# Shaping a nanobody against a KH domain protein

The target is a KH domain protein from Methanomicrobiaceae.

Target sequence: MIQEIRIGTNRVGSLIGKGGLTKRKLEEKTGAAITIDSEEGLVKVEGEDPVGALRAAEVVTAIGRGFSPERAFILLEDDDLVLDVIDLSGIEPSPQQQERLRGRIIGKAGRAREQIENMAGIELSVQGKTVAMIGLPDQLKNARTAIDMLINGVPHEAVFSFLEKKRREEKENILDYYY

Starting nanobody, numbered sequentially along the chain: EVQLVESGGGVVQPGGSLRLSCAASGFTLSYEIMYWYRQAAGIERELIASILSSGVISYVKSVKGRFTISRDNSENTMYLQMNSLRAEDTGLYYCAKPKESGYRLRGYLDEDLLYWGQGTLVTVSS

Nothing here is measured in a laboratory: every structure and outcome is a computed prediction.

## The target's helix from Pro50 to Thr61

Q: In the binder's CDR2 loop, Val56 rests against target Ile5 and Thr61. What does isoleucine in place of Val56 do?

A: It is predicted to improve binding and becomes the baseline, the design on which the next round builds. Ile56 keeps target Thr61 and trades Ile5 for Ala57 and Glu58, so its extra carbon probably helps it fit the helix. Elsewhere, binder Val60 gains target Met1 and binder Leu105 gains target Val51, while binder Ser53 loses its hydrogen bond to the target's Leu83 backbone.

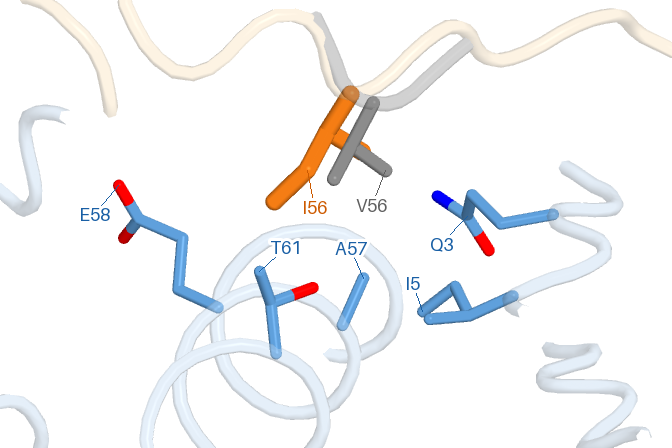
Isoleucine (orange) in place of Val56 (gray), with target Gln3, Ile5, Ala57, Glu58 and Thr61 in blue. Throughout, dashed lines are the polar contacts of just the one model drawn; a bond that most other predictions lack is treated as absent in the text.

Q: Binder Tyr108, in CDR3, lies against target Pro50 and Leu54. How does isoleucine in place of Tyr108 fare?

A: Predicted binding is greatly improved, and Ile108 joins the baseline. It contacts target Pro50 and Val51, a nonpolar patch that seems to suit a branched aliphatic side chain better than a bulky ring.

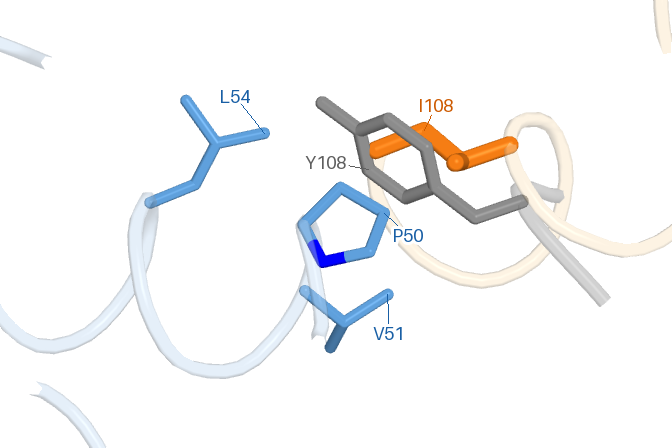
Isoleucine in place of Tyr108, beside target Pro50, Val51 and Leu54.

## Around target Gln3 and Glu58

Q: Binder Ser58 sits against target Gln3 and hydrogen-bonds to it. What happens with glutamine in place of Ser58?

A: The substitution is predicted to impair binding severely, so serine stays. The nanobody cannot be placed reliably on the target, leaving no contacts to interpret. The longer side chain may simply lack room.

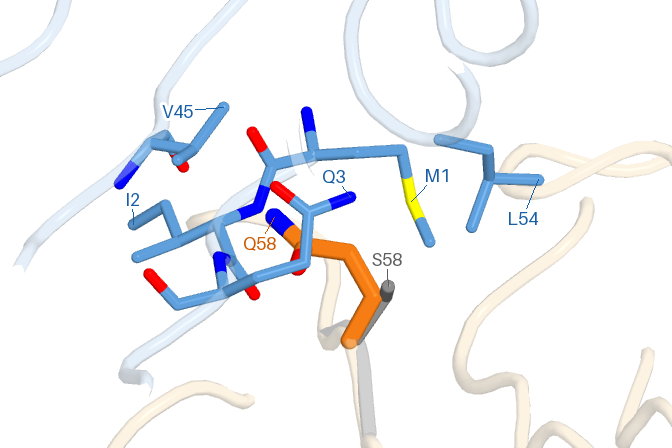
Glutamine in place of Ser58, overlaid on the baseline pose near target Met1, Ile2 and Gln3.

Q: Binder Ile56 touches target Ala57, Glu58 and Thr61. What is the effect of leucine in place of Ile56?

A: Predicted binding is reduced, and isoleucine is kept. Leu56 holds target Ala57 and Glu58 and reaches Gln3 and Ile5, but leaves Thr61. Since these side chains are isomers, shape is the likely cause: isoleucine combines valine's branching near the backbone with extra reach.

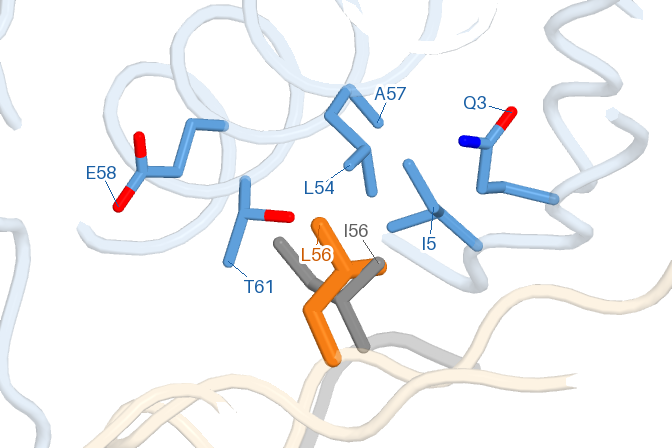
Leucine in place of Ile56, among target Gln3, Ile5, Ala57, Glu58 and Thr61.

Q: Binder Tyr59 hydrogen-bonds to target Ile2, backbone to backbone. Binder Arg104 forms a salt bridge with target Glu58, hydrogen-bonds to the Leu81 backbone and touches Val82. What follows from asparagine in place of Tyr59 together with tryptophan in place of Arg104?

A: Predicted binding is sharply reduced, and neither is adopted. No trustworthy arrangement of the complex emerges. Tryptophan cannot form arginine's salt bridge, which is a plausible cause, but the effects of the two substitutions cannot be separated.

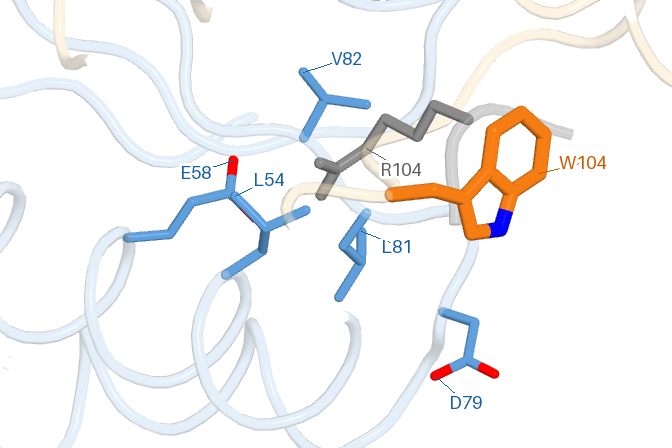
Tryptophan in place of Arg104, overlaid on the baseline pose near target Glu58, Asp79, Leu81 and Val82.

Q: Binder Ser58 has a small hydroxyl side chain and a hydrogen bond to target Gln3. How does threonine in place of Ser58 compare?

A: It is predicted to impair binding strongly, and the baseline stands. Thr58 still touches target Gln3, but the hydrogen bond is gone. Taken with the glutamine result, this suggests a tight site where even an added methyl group disturbs the geometry.

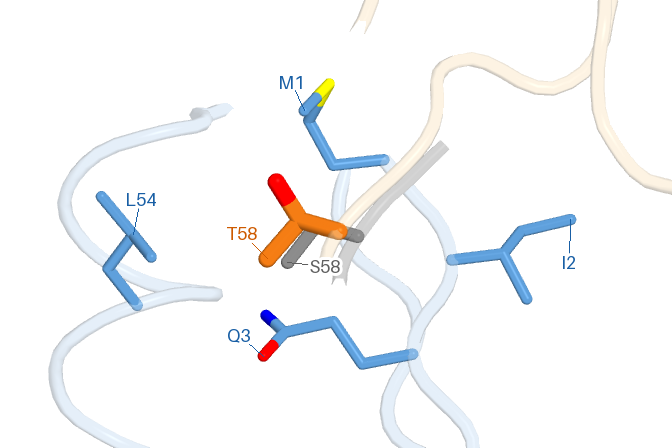
Threonine in place of Ser58, beside target Met1, Ile2 and Gln3.

Q: Binder Leu52 leans on target Glu58. What does arginine in place of Leu52 bring?

A: Predicted binding is greatly reduced, so leucine remains. Arg52 forms a salt bridge with target Glu58, touches Leu54 and hydrogen-bonds to its backbone. Binder Ser58 gains target Met1, binder Arg104 bonds to the target's Asp79 backbone, and binder Ile56 loses target Glu58. These changes, mostly gains, do not explain the result. Perhaps a long charged residue crowds a site where binder Arg104 already pairs with the glutamate.

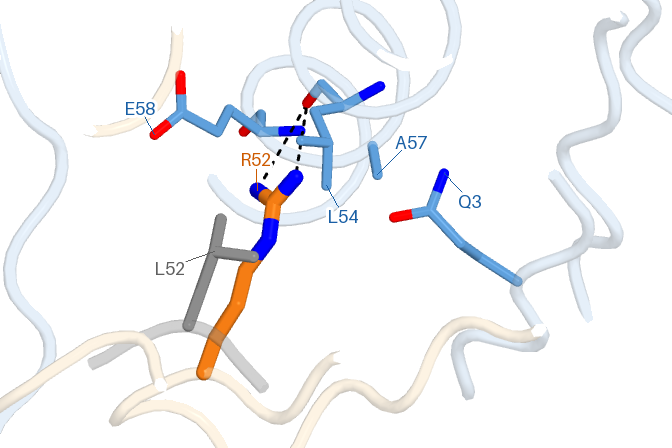
Arginine in place of Leu52, with target Gln3, Leu54, Ala57 and Glu58.

## CDR3 against target Pro50, Val51 and Arg55

Q: Binder Ile108 covers target Pro50 and Val51. What about valine in place of Ile108?

A: Valine is predicted to impair binding and is set aside. It retains target Pro50 but loses Val51, apparently being too short to span the patch.

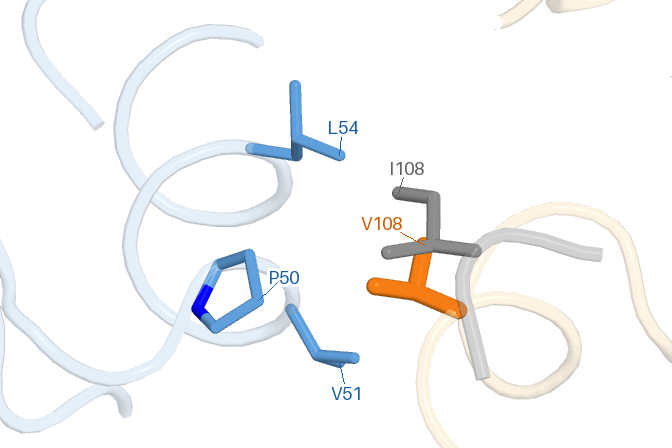
Valine in place of Ile108, next to target Pro50, Val51 and Leu54.

Q: While binder Ile108 meets that same patch, binder Glu111 has no lasting target contact. What comes of tyrosine in place of Ile108 plus isoleucine in place of Glu111?

A: Predicted binding is much reduced, and both are discarded. Tyr108 touches target Pro50, Val51 and Leu54, Ile111 finds no stable partner, and binder Leu105 loses target Val51. The earlier comparison at position 108 makes tyrosine the likely cause, though Ile111 may contribute. Touching more of the target need not mean fitting it better.

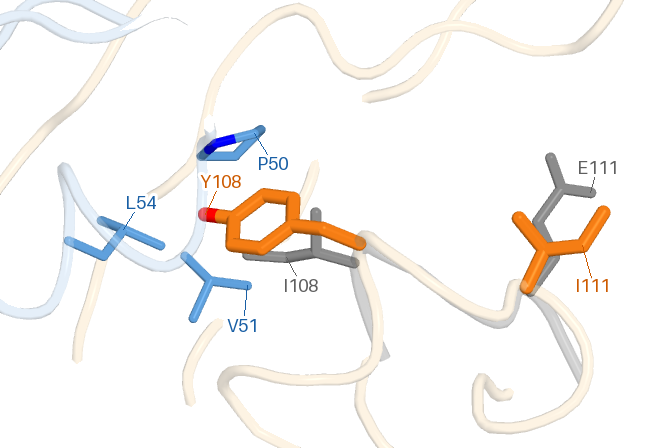
Tyrosine in place of Ile108 and isoleucine in place of Glu111, with target Pro50, Val51 and Leu54.

Q: Binder Leu105 nestles among target Val51, Arg55 and Asp79. How does lysine in place of Leu105 fare?

A: This substitution is predicted to impair binding severely, and leucine stays. Lys105 keeps the same neighbors but brings a positive charge close to target Arg55. The loss of leucine's branched nonpolar surface probably matters, with repulsion as an added cost.

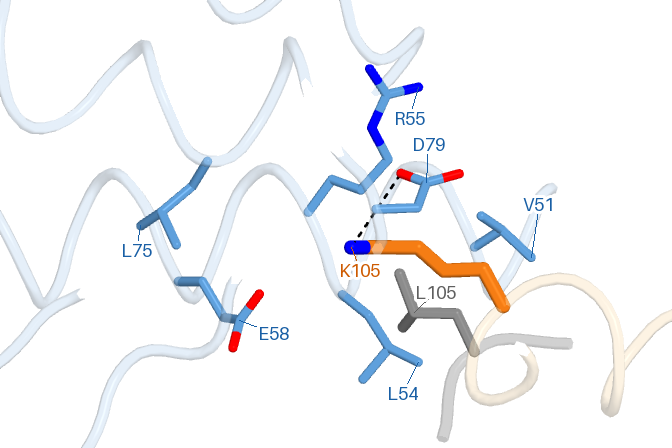
Lysine in place of Leu105, among target Val51, Leu54, Arg55 and Asp79.

## In and around the target's Asp79 to Val85 stretch

Q: Binder Ser53 only grazes target Val82, Leu83 and Asp84. What does threonine in place of Ser53 do?

A: Predicted binding is reduced, leaving the baseline as it is. Thr53 hydrogen-bonds to the target's Leu83 backbone, while binder Leu105 loses target Asp79. The contacts offer no clear explanation.

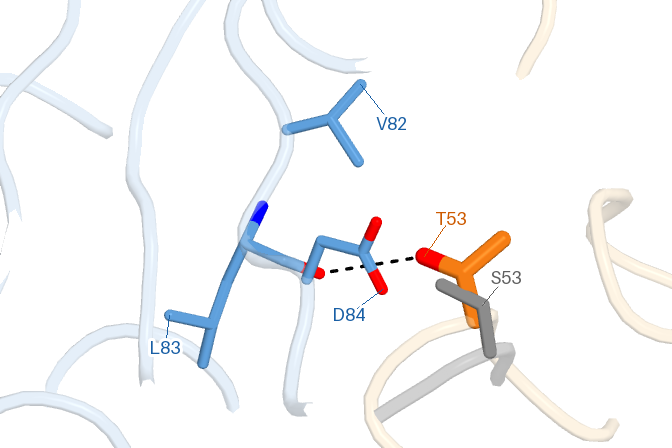
Threonine in place of Ser53, beside target Val82, Leu83 and Asp84.

Q: Binder Ser54 contacts target Leu83. What is the result of threonine in place of Ser54?

A: It is predicted to impair binding, so serine is retained. Thr54 reaches target Val85 as well as Leu83. Binder Ile33 gains target Leu54 and binder Arg104 bonds to the target's Asp79 backbone, but binder Ile56 and Lys64 no longer rest against target Glu58 and Glu4, respectively. The added bulk may nudge the nanobody away from a better fit.

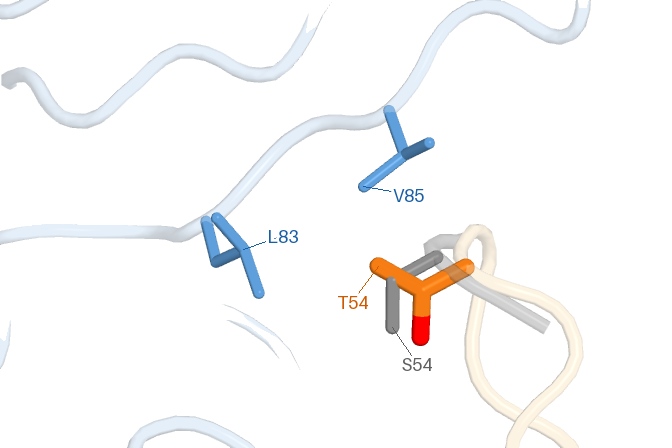
Threonine in place of Ser54, with target Leu83 and Val85.

Q: Binder Gly102 just brushes target Asp80. What happens with histidine in place of Gly102?

A: Predicted binding is essentially unchanged, and the baseline keeps glycine. His102 also makes only glancing contact with target Asp80, while binder Arg104 now lies near the like-charged target Arg55. There seems to be room for the ring but little for it to engage.

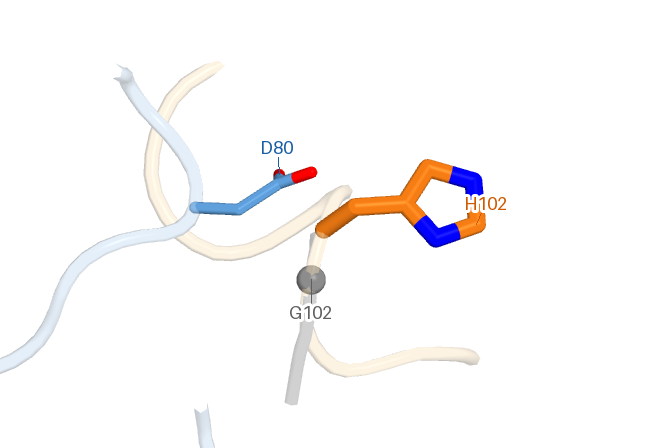
Histidine in place of Gly102, near target Asp80.

Q: Binder Leu105 lies against target Val51, Arg55 and Asp79. How does glutamine in place of Leu105 compare?

A: Predicted binding is sharply reduced, and leucine is kept. Gln105 holds only target Val51, and binder Leu109 loses its contact with that residue. Glutamine is uncharged, so repulsion cannot explain both results at this position. A need for hydrophobic packing could.

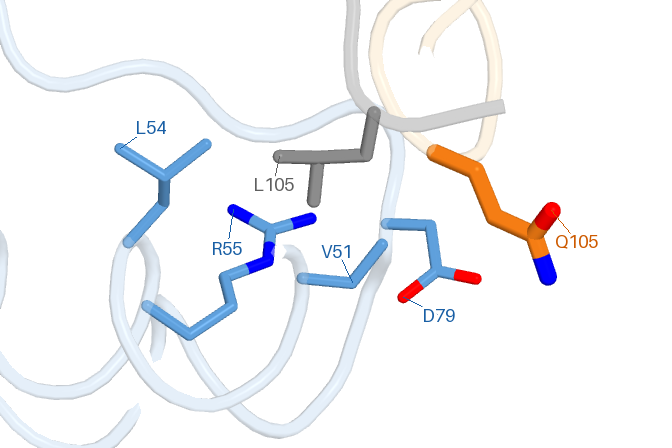
Glutamine in place of Leu105, with target Val51, Leu54, Arg55 and Asp79.

Q: Binder Ile57 skims target Ile2 and Gln3, and binder Tyr103 has no consistent target partner. What follows from leucine in place of Ile57 together with arginine in place of Tyr103?

A: The pair is predicted to improve binding, and both enter the baseline. Leu57 makes only faint contact with target Ile2, Gln3 and Glu4. Arg103 forms a salt bridge with target Asp80 and hydrogen-bonds to it through its own backbone. Binder Ser53 regains its bond to the target's Leu83 backbone, while binder Arg104 loses its bond to target Leu81 and binder Leu105 leaves target Asp79. The new charge pair is a plausible reason, but neither substitution is tested alone.

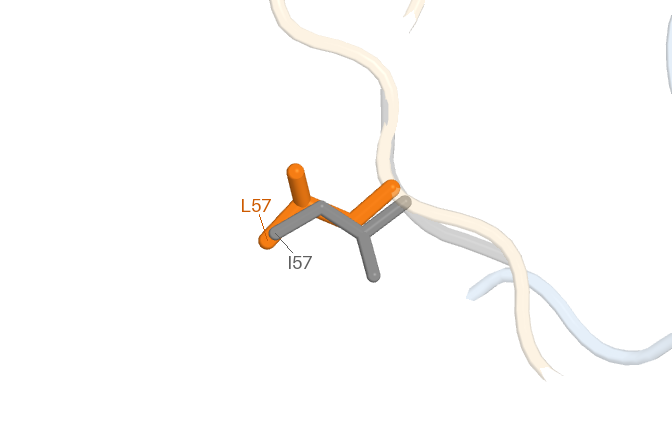
Leucine in place of Ile57, with no target residue close enough to be drawn.

## The whole interface

The best design overall carries Ile56, Leu57, Arg103 and Ile108. Its predicted binding is greatly improved over the start, and its interface is modelled with confidence.

Final sequence: EVQLVESGGGVVQPGGSLRLSCAASGFTLSYEIMYWYRQAAGIERELIASILSSGILSYVKSVKGRFTISRDNSENTMYLQMNSLRAEDTGLYYCAKPKESGRRLRGILDEDLLYWGQGTLVTVSS

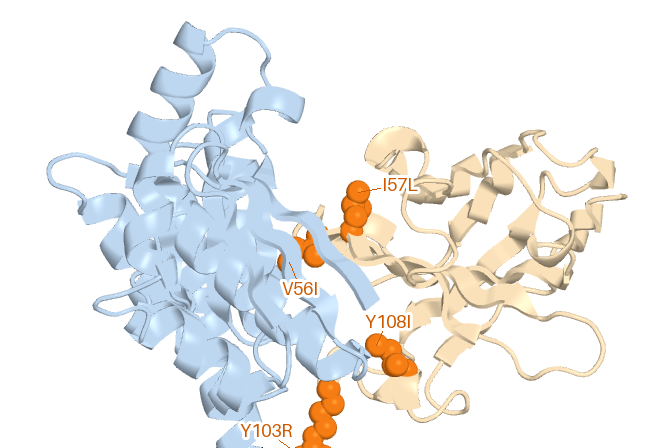
The final complex, with the target pale blue, the binder pale orange and the side chains that differ from the start as orange spheres.

Along the target's helix, the predictions favor aliphatic side chains of particular shapes. Isoleucine does best at binder position 56, against target Ala57, Glu58 and Thr61, and at binder position 108, across target Pro50 and Val51. Leucine is preferred at binder positions 52 and 105.

Against the target's strands, they favor small polar residues: binder Ser58 bonding to target Gln3, and binder Ser53 and Ser54 beside target Leu83. The backbone bond from binder Tyr59 to target Ile2 also persists. Positive side chains meet the acidic sites, with binder Lys64, Arg103 and Arg104 pairing with target Glu4, Asp80 and Glu58, respectively, although no round isolates their contributions.

The predictions argue against enlarging those serines, even to threonine. They also disfavor arginine at binder position 52, leucine or valine at 56, lysine or glutamine at 105, and tyrosine or valine at 108. On this target, a close fit appears to count for more than an added contact.